Interviewer: The surface this nanobody covers is a stretch of beta strands and neighbouring loops, where hydrophobic side chains lie among charged ones. It belongs to a pantoate--beta-alanine ligase (AMP-forming) from unclassified Acidobacteriota, possibly a single domain of it.

The target sequence is: MVCPPVREADGLALSSRNVYLNAEERKAAIVLYRALEATRSELAAGVRDALQLQAVLQRTLGAERRARVDYAEVVDAESFEPVMRVSKPCYVLLAVFIGKTRLIDNLYIEPQSPGSEDLVFHF

The starting nanobody is: EVQLVESGGGLVQAGESLRLSCAASGSILSVSKVGWYRQPPGKQREGVAAIFVSDIIIYAESVKGRFAISKANAKNTVYLQMNSLRPEDTAVYYCKVTYRGVDYWGQGTQVTVSS

Predicted starting complex, target first:
């Protein structure tokens, strides 16, 4: 089983880099978690196309003026290659600048059982 | 053209450690996805560990806590530290670098773990 990130109460992934965020940047940093939650909501609604999920990630992250996306991908958990469609265990991987600070986050997604349309999300 | 040369494989007993190295031609690792893959006897090649361009690191579930991938960009080298080796880790291990959308593979190094 994949170990999810340790998170602060508002969802921000715990990282030593968080100490470099000023108060405004700390508020802005939650956008990474919000982007992962938006992706979960799309998957729960039946979206499986990776380009559509990428668009959700970019739209959510882009709504935060202090955020600049460095990397956002959906990759297969076994091959580590980008996927076209979510159907097997995969990761959503984020790297985002908040001001000058580069933050990372991820979401592990797997079918409840092989071939199942039901997904389990590991924040 | 990128060339990759793996080294560090060998025969070890269960519970021992090995460190694999992958030397890349050219100064490309800071902008590349790098990873280790393995092909166990009679099985398909599978991912072991990767460092993405984002610097996020992912491991196969079967190796988490035992293996550590790293890179030294100044040395153009990717490493795989393999601790607490088990007979099921026996495989040919391959280095892979994805640079500018092109995958480059090493020729592989054999790791054999005896019980």
């Amino acid at each position: 089983m994949v170990c999810p990130p340790v998170r602060e109460a508002d969802g921000l992934a715990l990282s030593s880099r968080n100490v470099y965020l000023n108060a405004e940047e700390r508020k802005a940093a939650i956008v990474l978690y919000r982007a992962l939650e938006a992706t979960r909501s799309e998957l729960a609604a039946g979206v499986r196309d990776a380009l559509q999920l990428q668009a959700v990630l970019q739209r959510t992250l882009g709504a935060e003026r202090r955020a600049r996306v460095d990397y956002a991908e959906v990759v297969d958990a076994e091959s580590f290659e980008p996927v076209m469609r979510v159907s097997k265990p995969c990761y959503v991987l984020l790297a985002v600048f908040i001001g000058k600070t580069r933050l990372i986050d991820n979401l592990y997604i797997e079918p409840q059982s092989p071939g199942s349309e039901d997904l389990v999300f590991h924040f | 053209e990128v060339q990759l040369v793996e080294s560090g494989g060998g025969l070890v007993q269960a519970g021992e450690s090995l460190r694999l190295s992958c030397a890349a031609s050219g100064s490309i690792l800071s902008v590349s996805k790098v990873g280790w893959y393995r092909q166990p006897p009679g099985k398909q090649r599978e991912g072991v560990a990767a460092i993405f361009v984002s610097d996020i690191i992912i491991y196969a579930e079967s190796v988490k806590g035992r293996f550590a991938i790293s890179k030294a960009n100044a040395k153009n080298t990717v490493y795989l530290q393999m601790n607490s080796l088990r007979p099921e880790d026996t495989a040919v291990y391959y280095c892979k670098v994805t640079y500018r959308g092109v995958d480059y593979w090493g020729q592989g190094t054999q790791v054999t773990v005896s019980s």

How do they meet?

Designer: Every structure and outcome here comes from computation, and none from experiment. Numbering runs sequentially along each chain, without an antibody scheme. In the binder's CDR2, Ala50, Phe52, Ile56 and Ile58 cover a patch that includes target Tyr71, Phe80, Leu93 and Ile104. Binder Asp55 pairs with target Arg102, and binder Lys33 and Lys96 with target Glu81.

Interviewer: What does p.Ala50Phe with p.Tyr59Ile do to the binder?

Designer: It is predicted to bind more weakly than the start, which remains the running best. Binder Ala50 rests against target Phe80, which binder Tyr59 only grazes. A ring at 50 may crowd that spot, but no reliable pose emerges, and either swap could be responsible.

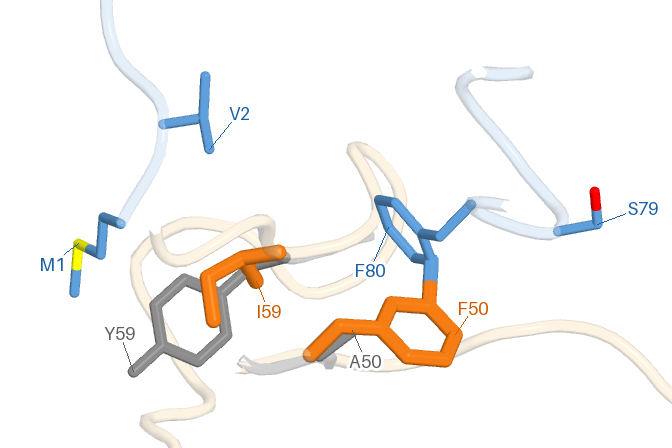
The swaps p.Ala50Phe and p.Tyr59Ile, with old side chains gray, new ones orange, and target residues, including Ser79 and Phe80, blue. Dashes in these pictures mark polar contacts in a single prediction; the text follows the consensus of the predictions, so the two can differ.

Interviewer: And p.Ala50Gly with p.Asp103Leu?

Designer: The pair is expected to reduce affinity. Leucine removes a CDR3 negative charge near target Glu81, but glycine deletes the methyl group touching target Phe80. The binder's placement becomes uncertain, so the effects cannot be separated.

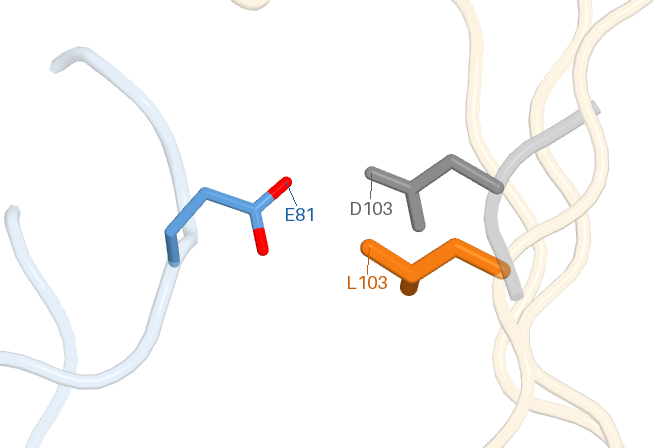
The swap p.Asp103Leu beside target Glu81.

Interviewer: What about p.Phe52Leu alone?

Designer: That design is predicted to bind more weakly. The original ring spans target Tyr71, Val75, Phe80 and Leu93. Leucine probably lacks that reach, though its contacts cannot be assigned.

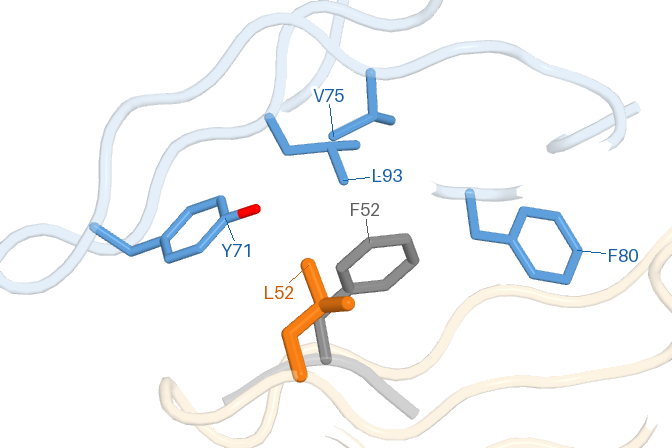
The swap p.Phe52Leu with target Tyr71, Val75, Phe80 and Leu93.

Interviewer: How does p.Ala50Phe fare with p.Ile58Trp?

Designer: Together they are expected to reduce affinity. Both original residues touch target Phe80, and the isoleucine also meets target Tyr91 and Leu93. Two large rings may overfill this space, but there is no dependable structure to confirm it.

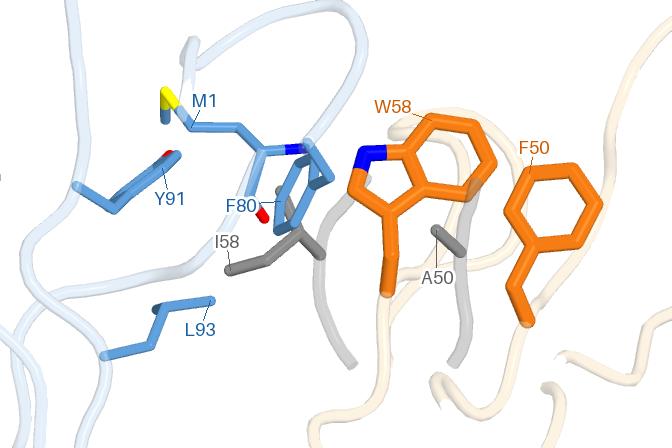
The swaps p.Ile58Trp and p.Ala50Phe with target Phe80, Tyr91 and Leu93.

Interviewer: And p.Ser54Arg with p.Asp55Leu?

Designer: This design is predicted to bind more weakly. Binder Ser54 touches target Tyr71 and makes a backbone hydrogen bond to target Arg102, the salt-bridge partner of binder Asp55. The new pose is unresolved, but losing an acid and adding a positive charge near arginine is plausibly unfavorable.

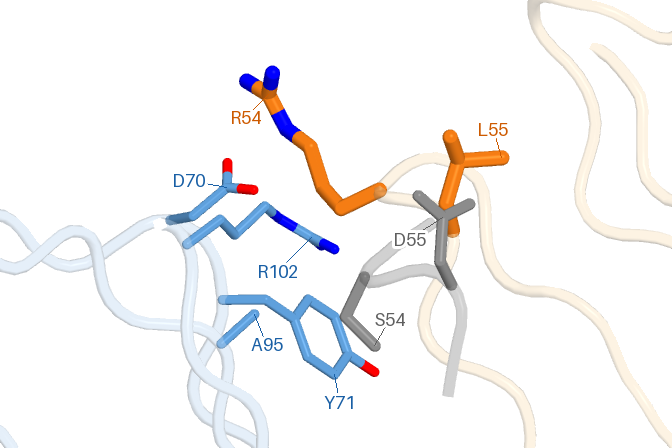
The swaps p.Ser54Arg and p.Asp55Leu with target Tyr71 and Arg102.

Interviewer: What comes of combining p.Ala50Trp, p.Ser54Glu and p.Asp103Phe?

Designer: They are expected to reduce affinity, so the start is still the running best. They enlarge side chains near target Phe80, Tyr71 and Glu81, respectively. Without a trustworthy pose, the cause stays open.

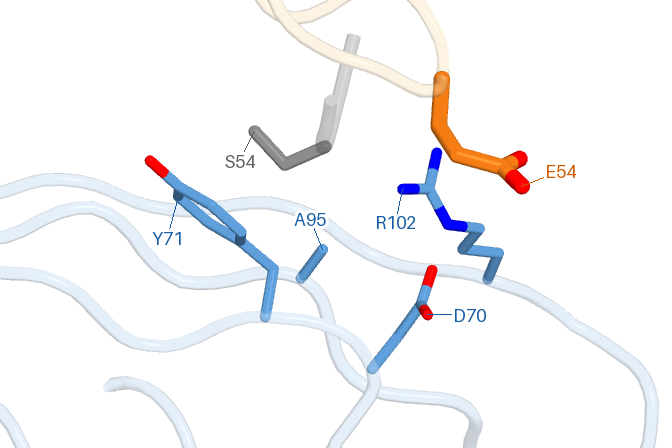
The swap p.Ser54Glu, laid onto the earlier design's pose, with target Tyr71 and Arg102.

Interviewer: What about p.Ile56Phe?

Designer: It is predicted to bind far more tightly and becomes the running best. Isoleucine touches target Leu93, Leu94 and Ile104, whereas phenylalanine meets target Tyr91, Leu93 and Asn106. The broad ring probably fits these strands better. Elsewhere, binder Val53 gains contact with target Tyr71, while the losses include binder Ser54's hydrogen bond to target Arg102.

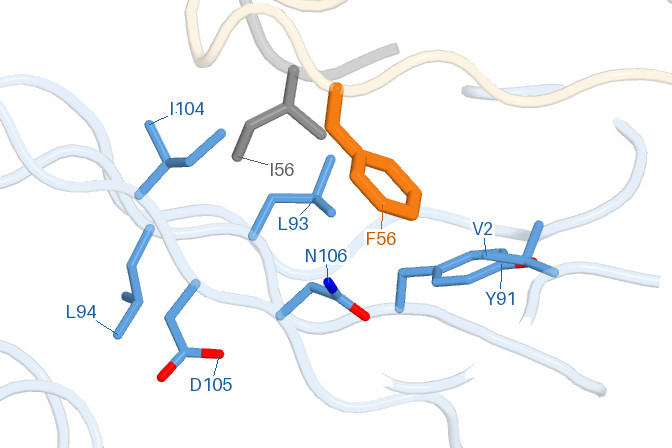
The swap p.Ile56Phe with target Tyr91, Leu93, Ile104 and Asn106.

Interviewer: On that background, what do p.Val53Tyr, p.Ile57Phe and p.Thr98Lys do?

Designer: They are expected to enhance affinity greatly, and all three carry forward. Binder Tyr53 keeps valine's contact with target Tyr71 but loses its backbone hydrogen bond to target Arg102. The other two positions acquire steady partners: binder Phe57 bonds backbone to backbone with target Val2, and Lys98 in CDR3 forms a salt bridge with target Glu81.

The pose also shifts. Lys33 in CDR1 trades target Glu81 for Glu73, and binder Asp55 gains a hydrogen bond to target Tyr71. This design alone cannot apportion the credit.

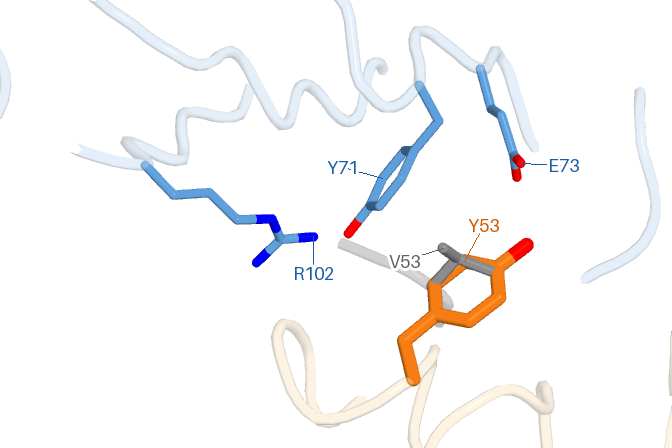
The swap p.Val53Tyr with target Tyr71, Glu73 and Arg102.

Interviewer: And p.Phe52Met?

Designer: Predicted affinity is about the same, so the running best keeps phenylalanine. Its ring now touches target Val75, Phe80 and Leu93, of which methionine retains only Leu93. A new hydrogen bond from binder Tyr53 to target Glu73 may compensate.

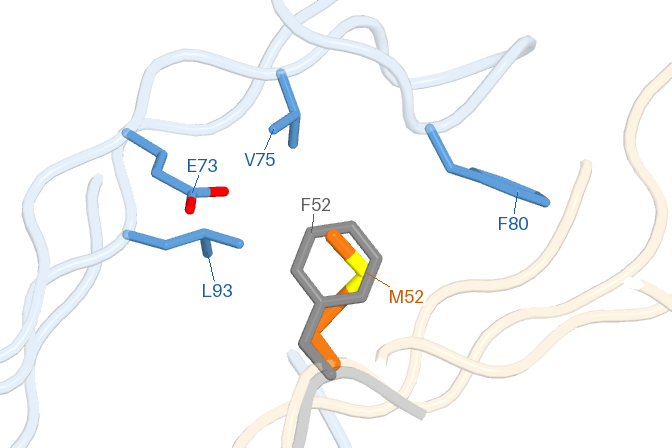
The swap p.Phe52Met with target Val75, Phe80 and Leu93.

Interviewer: How about p.Ser54Asp with p.Ile58Leu?

Designer: That design is predicted to bind more tightly and takes over as the running best. Binder position 54 has no steady partner before or after, and leucine touches target Val2, Phe80 and Tyr91 just as isoleucine does. The contacts do not explain the gain.

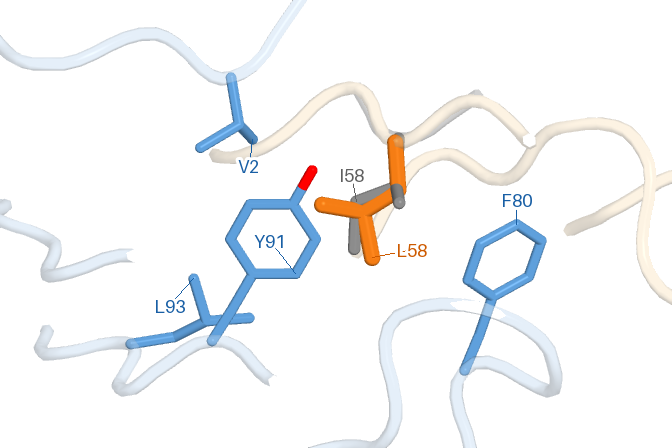
The swap p.Ile58Leu with target Val2, Phe80 and Tyr91.

Interviewer: What happens with p.Phe56Ile?

Designer: Restoring isoleucine is expected to reduce affinity sharply. In the running best, the ring reaches target Val2, Tyr71, Leu93, Ile104 and Asp105. With isoleucine the binder cannot be placed reliably, which suggests that the ring is an anchor.

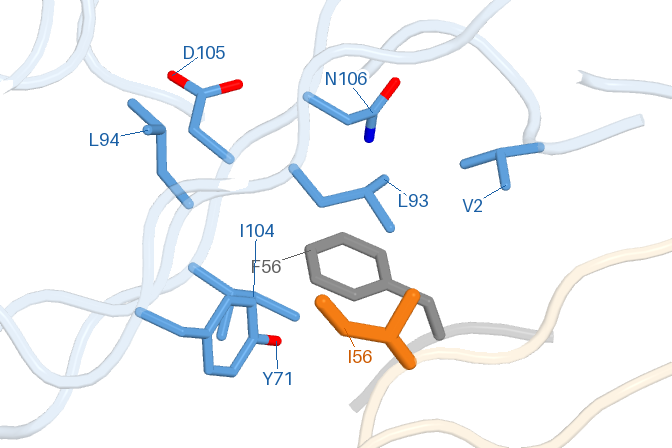
The swap p.Phe56Ile with target Val2, Tyr71, Leu93 and Ile104.

Interviewer: And p.Ala50Met?

Designer: Expected affinity is essentially unchanged, and alanine stays. Either side chain touches target Phe80, but with methionine present, binder Phe52 loses its own contact there. The extra length seems only to redistribute the packing.

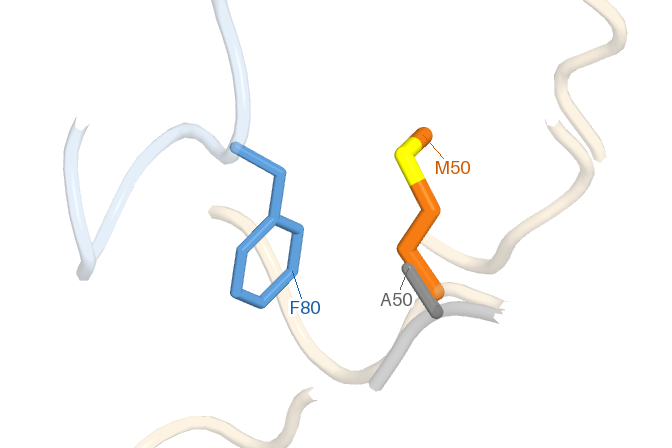
The swap p.Ala50Met beside target Phe80.

Interviewer: What does p.Tyr53Val do?

Designer: The design is predicted to bind far more weakly. Tyrosine lies against target Tyr71, while valine meets target Arg102 instead. Binder Lys33 loses its salt bridge to target Glu73, and binder Asp55 its hydrogen bond to target Tyr71, despite new contacts elsewhere. This isolates Tyr53 as important to the running best, perhaps because its ring steadies that arrangement.

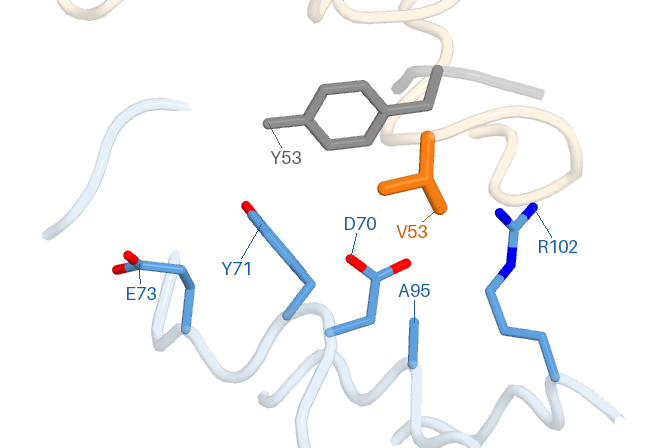
The swap p.Tyr53Val with target Tyr71, Glu73 and Arg102.

Interviewer: And p.Phe56Met?

Designer: It is expected to reduce affinity greatly. Methionine keeps target Tyr71, Leu93 and Ile104 but misses Val2 and Asp105, and binder Phe52 leaves target Val75 and Phe80. New polar contacts appear elsewhere, yet a flexible hydrophobic chain apparently cannot replace the flat ring.

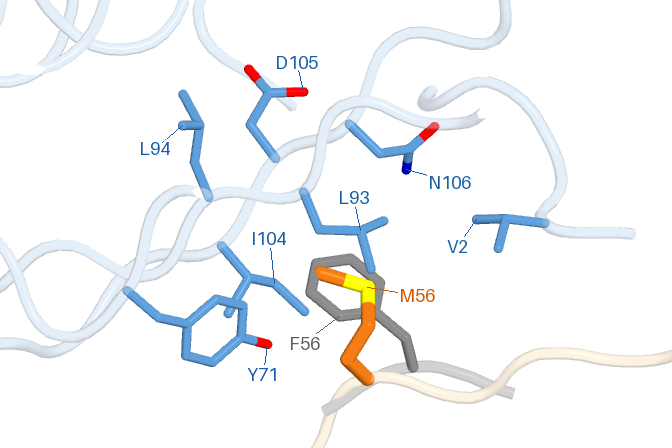
The swap p.Phe56Met with target Val2, Tyr71, Leu93 and Ile104.

Interviewer: What about p.Phe52Ile, p.Tyr53Ile and p.Leu58Phe together?

Designer: That design is predicted to bind far more weakly. It removes the rings facing target Val75 and Tyr71 and adds bulk near target Tyr91, and no credible pose results. Losing binder Tyr53 probably contributes, though the other swaps may too.

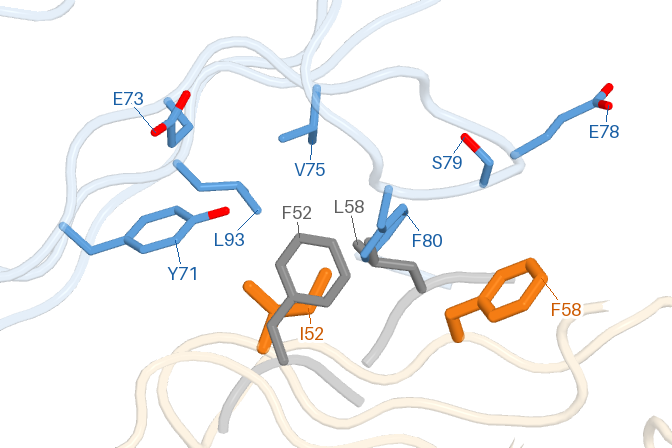
The swaps p.Leu58Phe and p.Phe52Ile with target Val75, Phe80 and Leu93.

Interviewer: And p.Phe56Pro with p.Tyr59Ser?

Designer: The pair is expected to reduce affinity. Proline touches target Met1, Val2 and Ile104, giving up Tyr71, Leu93 and Asp105. Serine only brushes target Met1, where tyrosine packs. Smaller side chains likely cover less surface, although the contacts leave unclear why this drop is milder than with methionine at 56.

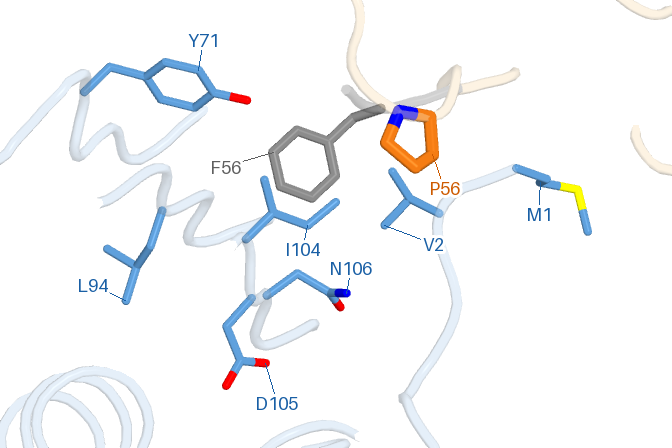
The swap p.Phe56Pro with target Met1, Val2, Tyr71 and Ile104.

Interviewer: Which design is best overall?

Designer: The one carrying p.Val53Tyr, p.Ser54Asp, p.Ile56Phe, p.Ile57Phe, p.Ile58Leu and p.Thr98Lys. It is predicted to bind far more tightly than the start, with a confidently modelled interface.

Its sequence is: EVQLVESGGGLVQAGESLRLSCAASGSILSVSKVGWYRQPPGKQREGVAAIFYDDFFLYAESVKGRFAISKANAKNTVYLQMNSLRPEDTAVYYCKVKYRGVDYWGQGTQVTVSS

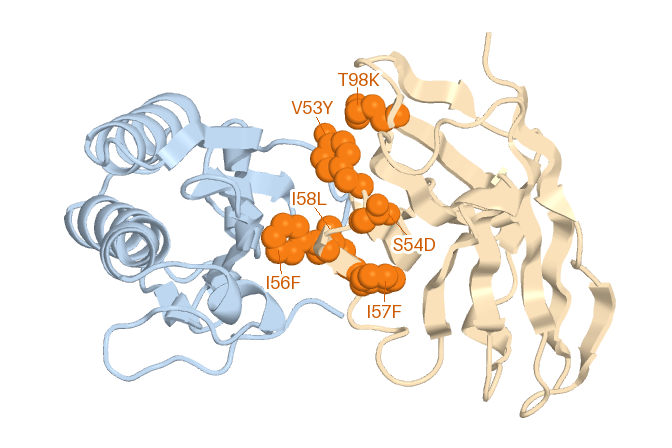
The whole final complex, with the target pale blue, the binder pale orange, and side chains that differ from the start as orange spheres.

Interviewer: So what does this target want from a binder?

Designer: The predictions favor an aromatic CDR2. The clearest support is for binder Phe56, spread over target Val2, Tyr71, Leu93 and Ile104, and binder Tyr53 against target Tyr71. Binder Ala50, Phe52 and Leu58 surround target Phe80 with hydrophobic surface, and methionine is tolerated at 50 or 52.

Binder Phe57 along the target's N-terminus and binder Lys98 opposite target Glu81 also belong to the favored design, although, like Asp54 and Leu58, they are assessed only in combination. Binder Lys33 and Asp55 complement the charges of target Glu73 and Arg102.

The predictions argue against giving up the rings at binder positions 53 and 56, or using leucine at 52. More tentatively, since those swaps come with others, they disfavor large rings at 50 or 58 and removing the acid at 55.